How does a protein grip a surface with so few handles? This site on a DUF2795 domain-containing protein from Actinoplanes is largely helical and rich in alanine, with scattered charges and neighbouring loops. Methyl groups offer little to wrap around, and charged groups are costly to strip of water. Our binder is a nanobody. Every structure and binding outcome here comes from computation, with nothing measured.

The target sequence: MNFGDMSFHGGIQNFGGQNTNTQNNYAAPGDQVRGLLTAIRDEHPDPSYADREIAAIRGEIADGTPEARGHVQSRLRQLAASAGSTRTVVEAAAAIGAIVAGHWPL

The starting nanobody: QVQLVETGGGLVQAGGSLRLSCAASGNTSNIILMGWYRQAPGKQRELVAAIVIRRLILYADSVQGRFTISRDNAKNAVYLQMNSLTPEDTAVYFCNAPARASSGGGGWYEYWGQGTQVTVSS

Here is the predicted structure of the unmutated complex.
Amino acid sequence: MNFGDMSFHGGIQNFGGQNTNTQNNYAAPGDQVRGLLTAIRDEHPDPSYADREIAAIRGEIADGTPEARGHVQSRLRQLAASAGSTRTVVEAAAAIGAIVAGHWPL
Amino acid sequence: QVQLVETGGGLVQAGGSLRLSCAASGNTSNIILMGWYRQAPGKQRELVAAIVIRRLILYADSVQGRFTISRDNAKNAVYLQMNSLTPEDTAVYFCNAPARASSGGGGWYEYWGQGTQVTVSS
Repeated sequence: MNFGDMSFHGGIQNFGGQNTNTQNNYAAPGDQVRGLLTAIRDEHPDPSYADREIAAIRGEIADGTPEARGHVQSRLRQLAASAGSTRTVVEAAAAIGAIVAGHWPL
Repeated sequence: QVQLVETGGGLVQAGGSLRLSCAASGNTSNIILMGWYRQAPGKQRELVAAIVIRRLILYADSVQGRFTISRDNAKNAVYLQMNSLTPEDTAVYFCNAPARASSGGGGWYEYWGQGTQVTVSS
């Protein structure tokens, strides 16, 4: 529960280092984005739409240009806007937005 | 509506330390995350550090190991401890907080402080 997603399950080894200290999560930015996109896919009220937008986001991430970063951020806004009251989608989209603002290309 | 106020900027010599503070007020229950961005002259604004609720802390690669972000939930404040400063850290530092839109739709607004200047002399 502390650190949220620091524990690894399903065959992924726990990464040692800083444990319950203030907030020391060093998962690679790409891995963090993948987990957040999965959360969007799982929770979005329009699954077909979410799948298409997430596929497009993954393509823009692979492209890695400054224009592609802008497209990712625009698509995240659209995913969040279409999410109704689903807080998980809005929070995950905003988190991905912050990650790509600081780590581009991924 | 959310308001963010930064403090703690200033002039420091290379190798020195500063601690920035950002206090949030207003409708803070809608805040999704809080973070720090910086903008040097002629550069785009870039993420420095952020605390993502219930998930993780993010740092830019250039500051990892030197900067530490922390949060005081009782004060609705975040702090940025900056150690081992170099002239490349010179920038205006902005507090940022995306918050859910008040209409209850699926969007968010980004709130920004006015910025605090950090200048690192060599």

Numbering runs sequentially along each chain, without an antibody scheme. Each mutant is compared with the parent, the best design so far.

Which binds more strongly, Leu58Asn/Gly105Arg or the parent? Prediction: neither; they look equivalent. In CDR2, Asn58 keeps leucine's contact with target Ile99 and adds a hydrogen bond to target His103. In CDR3, Gly105 grazes target Gly84, while arginine finds no lasting partner. The new bond brings no net gain in this pairing, and the parent stays.

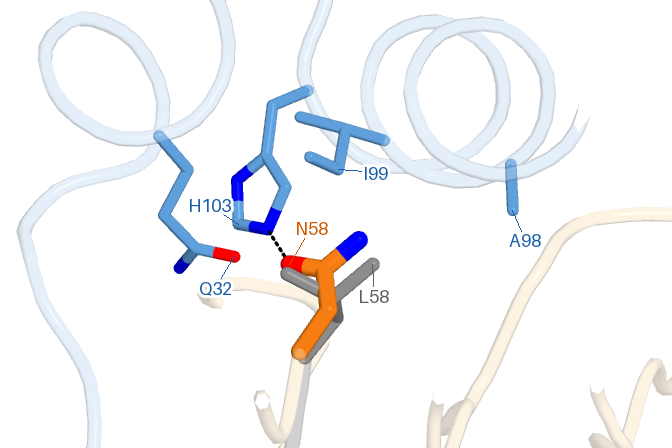
Leu58Asn near target Gln32, Ala98, Ile99 and His103, with the old side chain gray, the new one orange and target residues blue. Each close-up shows one of several predicted models, with close polar atoms joined by dashes; the description keeps to bonds found in a majority of the models.

Is binding preserved, improved or reduced after Gly104Ala? Prediction: preserved. This CDR3 glycine only brushes target Gly84 and Ser85, and alanine has no regular contact in the shifted pose. There seems little to lose here, and we keep the parent.

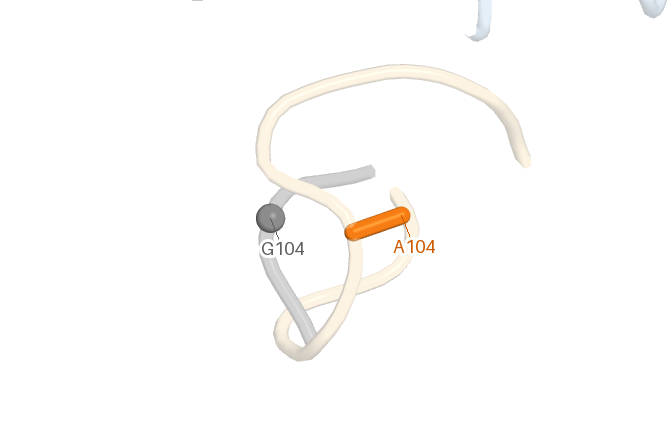
Gly104Ala, with the old binder laid onto the new pose and no target residue close enough to draw.

Does Leu33Gln affect binding? Prediction: it seems to; binding improves. In CDR1, leucine skims target Ala94, Ala95 and Ala98, whereas glutamine settles against Ala94 as the pose shifts. Its unbranched chain may fit this shallow surface more easily. This mutant becomes the parent.

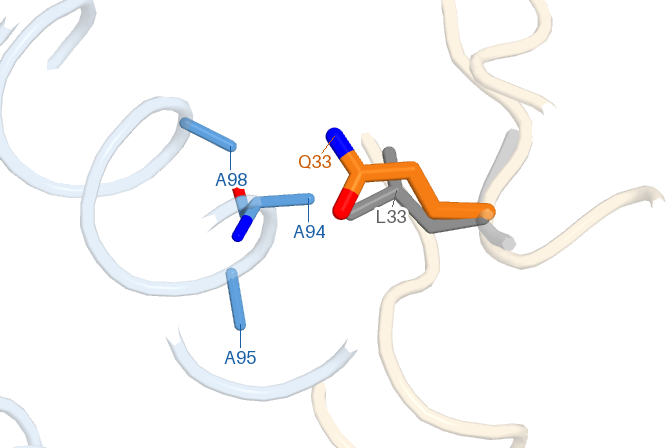
Leu33Gln beside target Ala94, Ala95 and Ala98.

How does Leu56Ser/Tyr59Arg rank against the parent? Prediction: the parent binds far more strongly. In its CDR2, Leu56 rests on target Gln32 and Tyr59 makes a backbone hydrogen bond with target His103. The mutant has no reliable pose. Losing hydrophobic bulk may matter, but we cannot separate the mutations, and both are dropped.

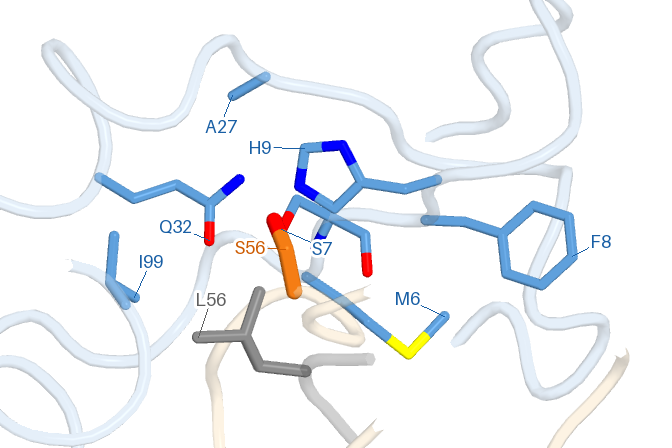
Leu56Ser laid onto the parent's pose, near target Phe8, Gln32 and Ile99.

Does Gln33Asp/Leu58Phe preserve, improve or reduce binding? Prediction: greatly reduced. The parent's Gln33 lies against target Ala94, and its Leu58 against target Ala98 and Ile99; the mutant cannot be placed with confidence. A charge beside alanine or a crowding ring could be responsible. Neither is kept.

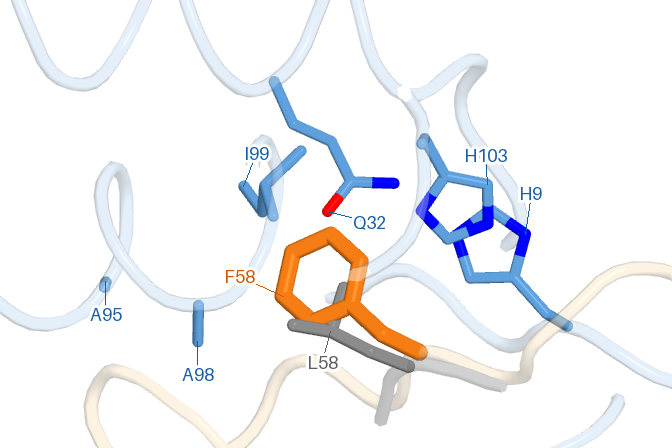
Leu58Phe laid onto the parent's pose, near target Ala98, Ile99 and His103.

Does Leu58Val alone change binding? Prediction: it seems to, for the better. Valine holds target Ile99 but gives up Ala98. As the pose shifts, binder Gln33 gains a hydrogen bond to the backbone of target Ala94, while binder Ile32 leaves that alanine. A shorter side chain may let the nanobody seat differently. We carry Val58 forward.

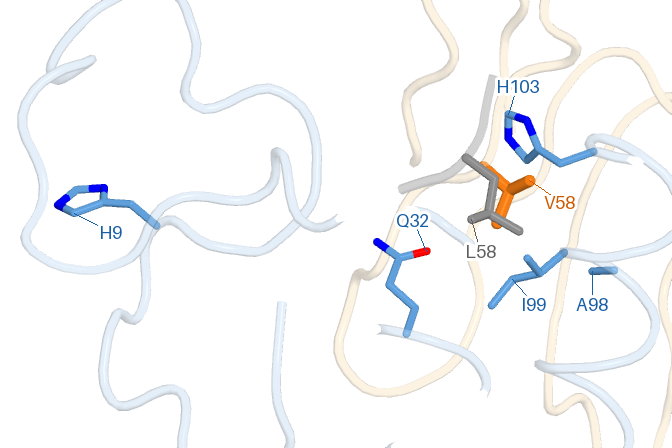
Leu58Val near target Ala98, Ile99 and His103.

Which is the stronger binder, Leu56Ile or the parent? Prediction: they look alike. Isoleucine loosens leucine's contact with target Gln32, while binder Val58 picks up target Ala98. These changes may offset each other, and the position appears to accept either isomer. The parent stands.

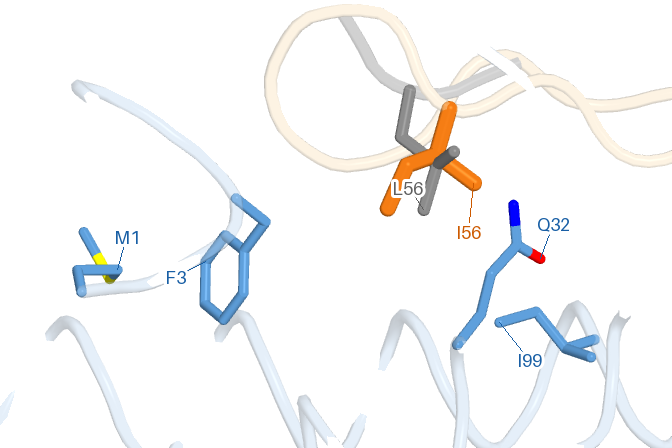
Leu56Ile near target Phe3, Gln32 and Ile99.

Is binding maintained, raised or lowered by Trp108Ser? Prediction: sharply lowered. This CDR3 tryptophan spreads across target Arg77, Ala80, Val90, Ala93 and Ala94, with a backbone hydrogen bond to Arg77 as well. Serine cannot cover that area, and no dependable pose emerges. The broad ring is probably an anchor, and we retain it.

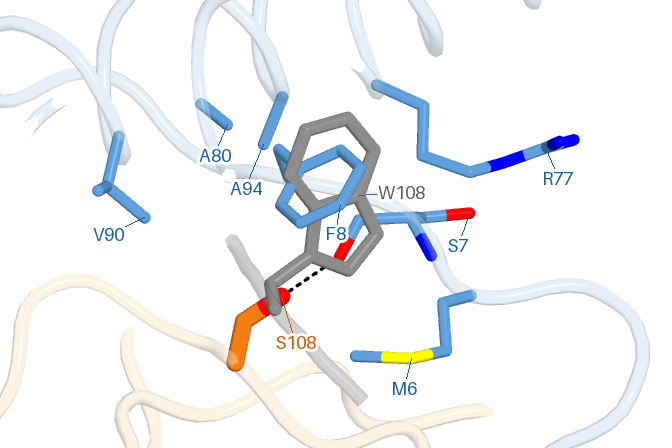
Trp108Ser with target Arg77, Ala80, Val90 and Ala94.

Does Val52Trp/Ile53Glu make a difference? Prediction: it seems to; binding weakens greatly. In CDR2, tryptophan extends valine's contact with target Ala95 to Ala98. Glutamate loses isoleucine's hold on target Glu91 and Ala95, and binder Gln33 slips off target Ala94. Repulsion from Glu91 and excess bulk are both plausible causes. We discard the pair.

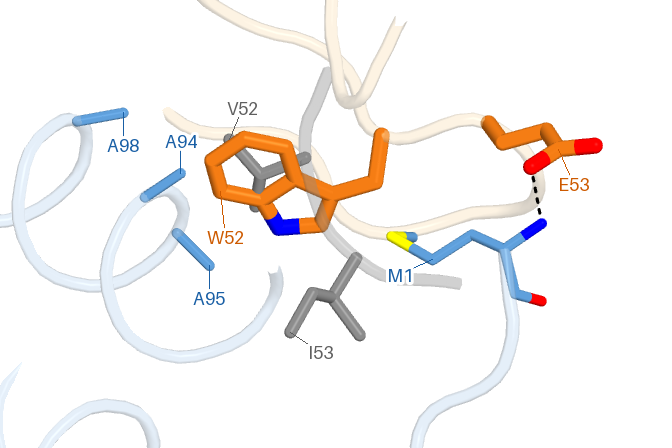
Val52Trp/Ile53Glu near target Ala94, Ala95 and Ala98, with the old binder laid onto the new pose.

Which binds more strongly, Arg54Asp/Arg55Lys or the parent? Prediction: the mutant appears stronger. In CDR2, Arg54 only grazes target Asp5, and aspartate has no stable partner. Lys55 brushes target Met6 and Phe8, much as arginine brushes Phe8. Binder Val58 gains target Ala98, while framework Leu47 loses target Gly102. These contacts do not clearly explain the gain. Both mutations pass into the parent.

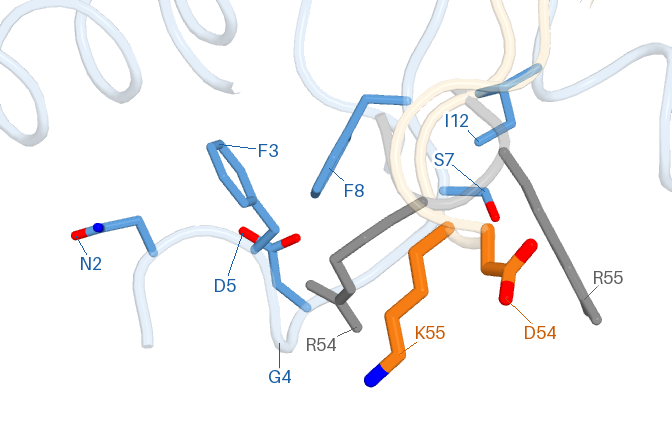
Arg54Asp/Arg55Lys near target Phe3, Asp5 and Phe8.

Is binding preserved, improved or reduced with Leu56Pro/Tyr59Trp? Prediction: heavily reduced. The parent's Leu56 now sits against target Phe8 and Ile99, and its Tyr59 backbone still bonds to target His103. The mutant yields no trustworthy pose. Proline might distort CDR2, or tryptophan might crowd its surroundings; we keep neither.

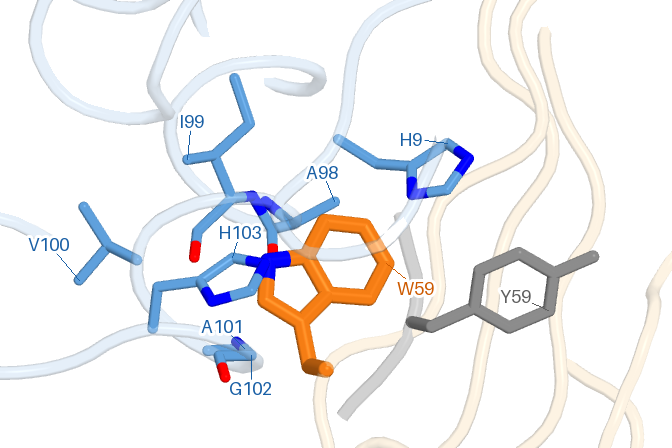
Tyr59Trp laid onto the parent's pose, near target Ile99, Gly102 and His103.

Does Ile53Ser affect binding? Prediction: it doesn't appear to. Isoleucine contacts target Phe3 and Glu91; serine meets target Met6 instead, and binder Lys55 settles onto target Phe8. Rearrangement may compensate for the smaller side chain, so a large hydrophobe seems optional here. The parent is unchanged.

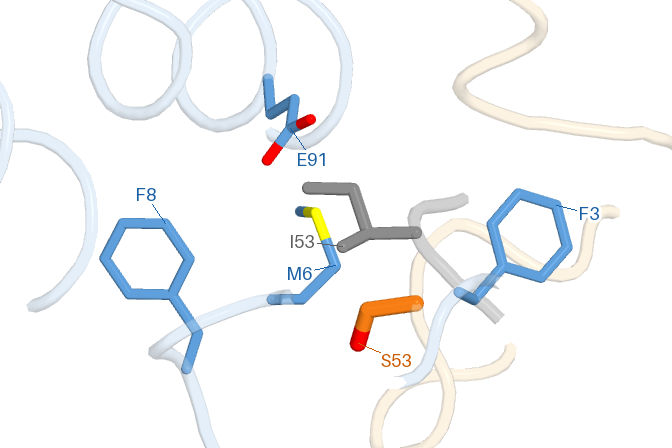
Ile53Ser with target Phe3, Met6, Phe8 and Glu91.

Where does Ile32Asp rank beside the parent? Prediction: the parent binds much more strongly. Its CDR1 isoleucine lies on target Val90, Glu91 and Ala94, and with aspartate the pose becomes uncertain. A carboxylate would suit neither the nonpolar patch nor the neighbouring glutamate, which may explain the loss. Ile32 stays.

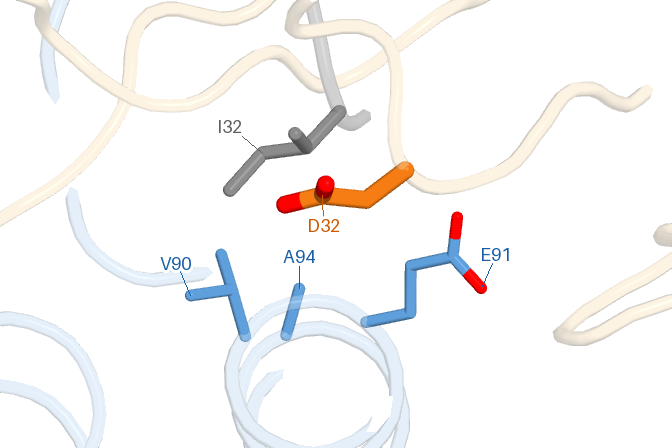
Ile32Asp beside target Val90, Glu91 and Ala94.

Does the nanobody's Ala101Pro preserve, improve or reduce binding? Prediction: preserved. Neither residue at this CDR3 position stays in touch with the target. The loop apparently accepts proline's rigidity without profiting from it, so we keep the parent.

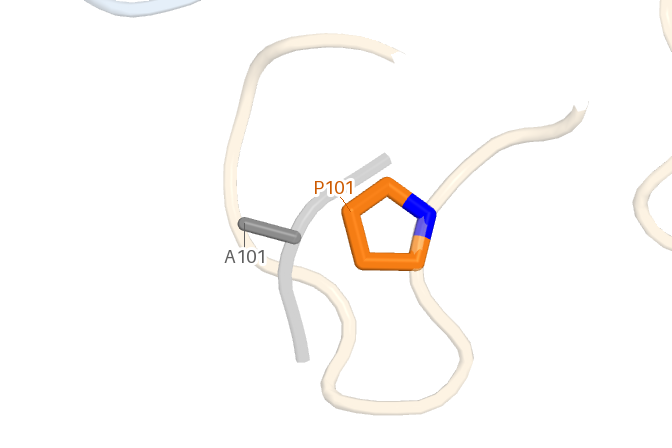
Ala101Pro, with no target residue near enough to draw.

Does Val52Asn alter binding? Prediction: it seems to; binding falls steeply. Valine sits on target Ala95, while asparagine hydrogen-bonds to the backbone of target Gly97 in a different pose. That bond evidently does not replace the original fit. With the earlier tryptophan pairing, this suggests a preference for a compact nonpolar residue. Val52 stays.

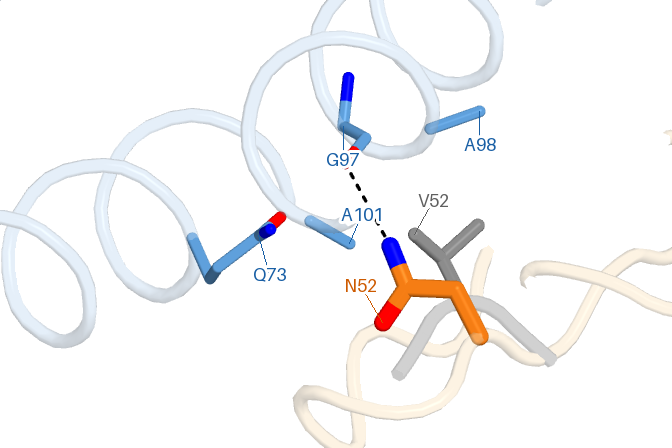
Val52Asn near target Gly97, Ala98 and Ala101, with the old binder laid onto the new pose.

Which binds more strongly, the reversion Gln33Leu or the parent? Prediction: the parent, by a wide margin. Leucine still touches target Ala94 but cannot make glutamine's hydrogen bond to its backbone. Binder Leu56 also loses target Ile99, and binder Val58 loses target Ala98. Glutamine may help position the neighbouring CDR2, and we keep it.

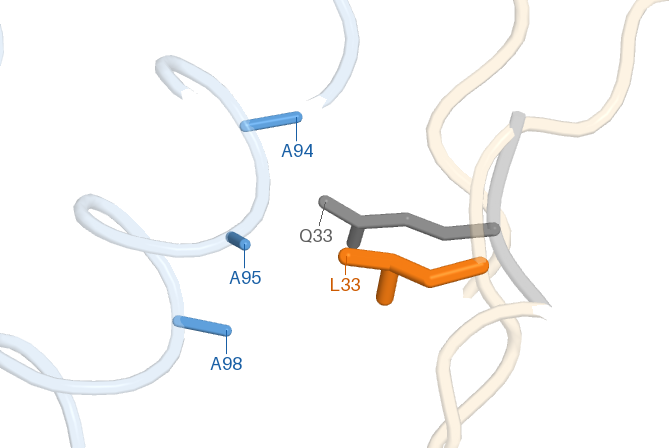
Gln33Leu beside target Ala94, Ala95 and Ala98.

Is binding preserved, improved or reduced after Tyr59Ala? Prediction: greatly reduced. The backbone hydrogen bond to target His103 survives, but the pose shifts. Binder Leu47 regains target Gly102, while Leu56 and Val58 lose target Ile99 and Ala98, respectively. Tyrosine may support CDR2 in a way that alanine, and perhaps arginine and tryptophan, cannot. Tyr59 stays.

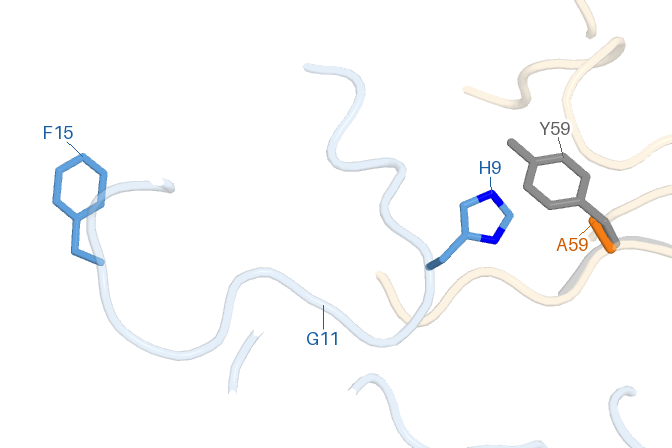
Tyr59Ala with target His9, Gly11 and Phe15.

Does Gly107Tyr affect binding? Prediction: it seems to; binding weakens severely. This CDR3 glycine makes a backbone-to-backbone hydrogen bond with target Ala80. Tyrosine trades it for contact with target Ala81, while binder Gln33 lets go of target Ala94 and Leu56 of target Ile99. Glycine probably permits a close approach that a ring obstructs, so we retain it.

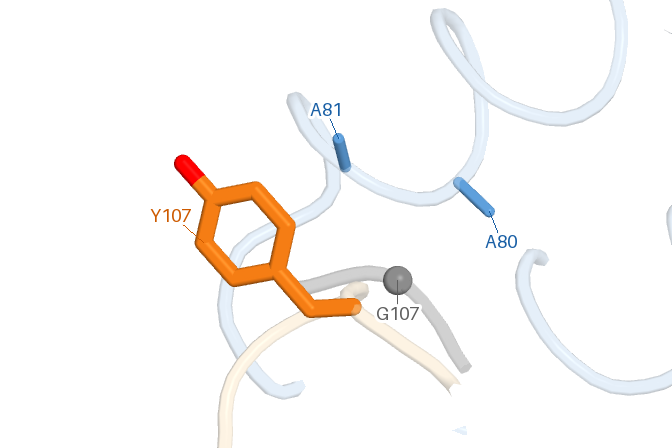
Gly107Tyr beside target Ala80 and Ala81.

How does Pro98Leu rank against the parent? Prediction: the mutant appears stronger. In CDR3, proline has no consistent target contact, and leucine only brushes target Ala94. Binder Leu56 gains target Ala95, yet Gln33 loses its hold on Ala94 and Trp108 its backbone bond to target Arg77. The contacts do not explain the improvement, though removing proline may relax the loop. We adopt this mutant.

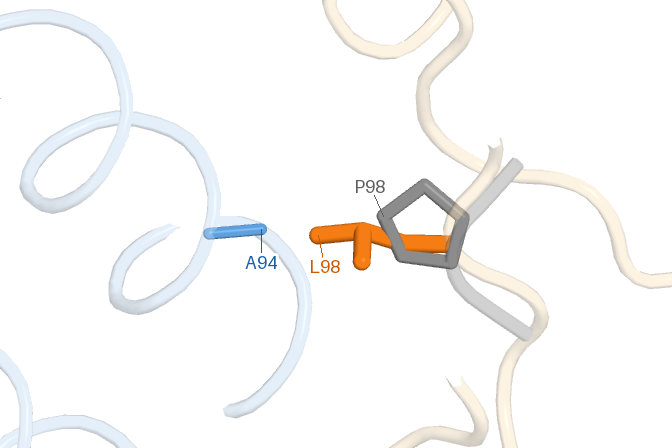
Pro98Leu beside target Ala94.

The best design overall carries Leu33Gln/Arg54Asp/Arg55Lys/Leu58Val/Pro98Leu. It is predicted to bind far better than the starting nanobody, with a confidently modelled interface.

Its sequence: QVQLVETGGGLVQAGGSLRLSCAASGNTSNIIQMGWYRQAPGKQRELVAAIVIDKLIVYADSVQGRFTISRDNAKNAVYLQMNSLTPEDTAVYFCNALARASSGGGGWYEYWGQGTQVTVSS

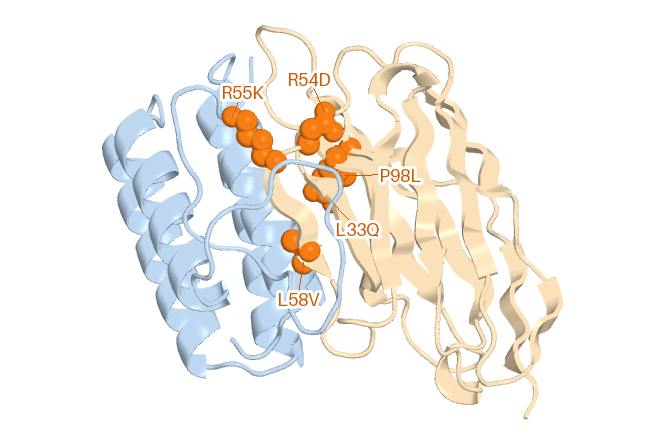
The final complex, with the target pale blue, the binder pale orange and side chains that differ from the start as orange spheres.

So what does this target want? The predictions favor nonpolar cover for its alanine-rich helices. The binder's Trp108 supplies a broad ring over target Arg77, Ala80, Ala93 and Ala94, while the aliphatic Val52, Leu56 and Val58 cover target Ala95, Ala98 and Ile99. Backbone hydrogen bonds run from binder Gly106 and Gly107 to target Gly84 and Ala80, and from Tyr59 to target His103, which also bonds to framework Asp61.

In the binder, the predictions also favor glycine at 107, tyrosine at 59, isoleucine at 32, glutamine over leucine at 33 and leucine over proline at 98, although 32 and 33 make no firm contact in the final model. Asp54 and Lys55 are supported only as a pair, and positions 53, 101 and 104 tolerate the single mutations tried. The models argue against shrinking Trp108 or Tyr59, adding bulk at 107, placing an acid at 32 or making 52 polar. An added contact is worth little in these predictions if it unseats the rest of the interface.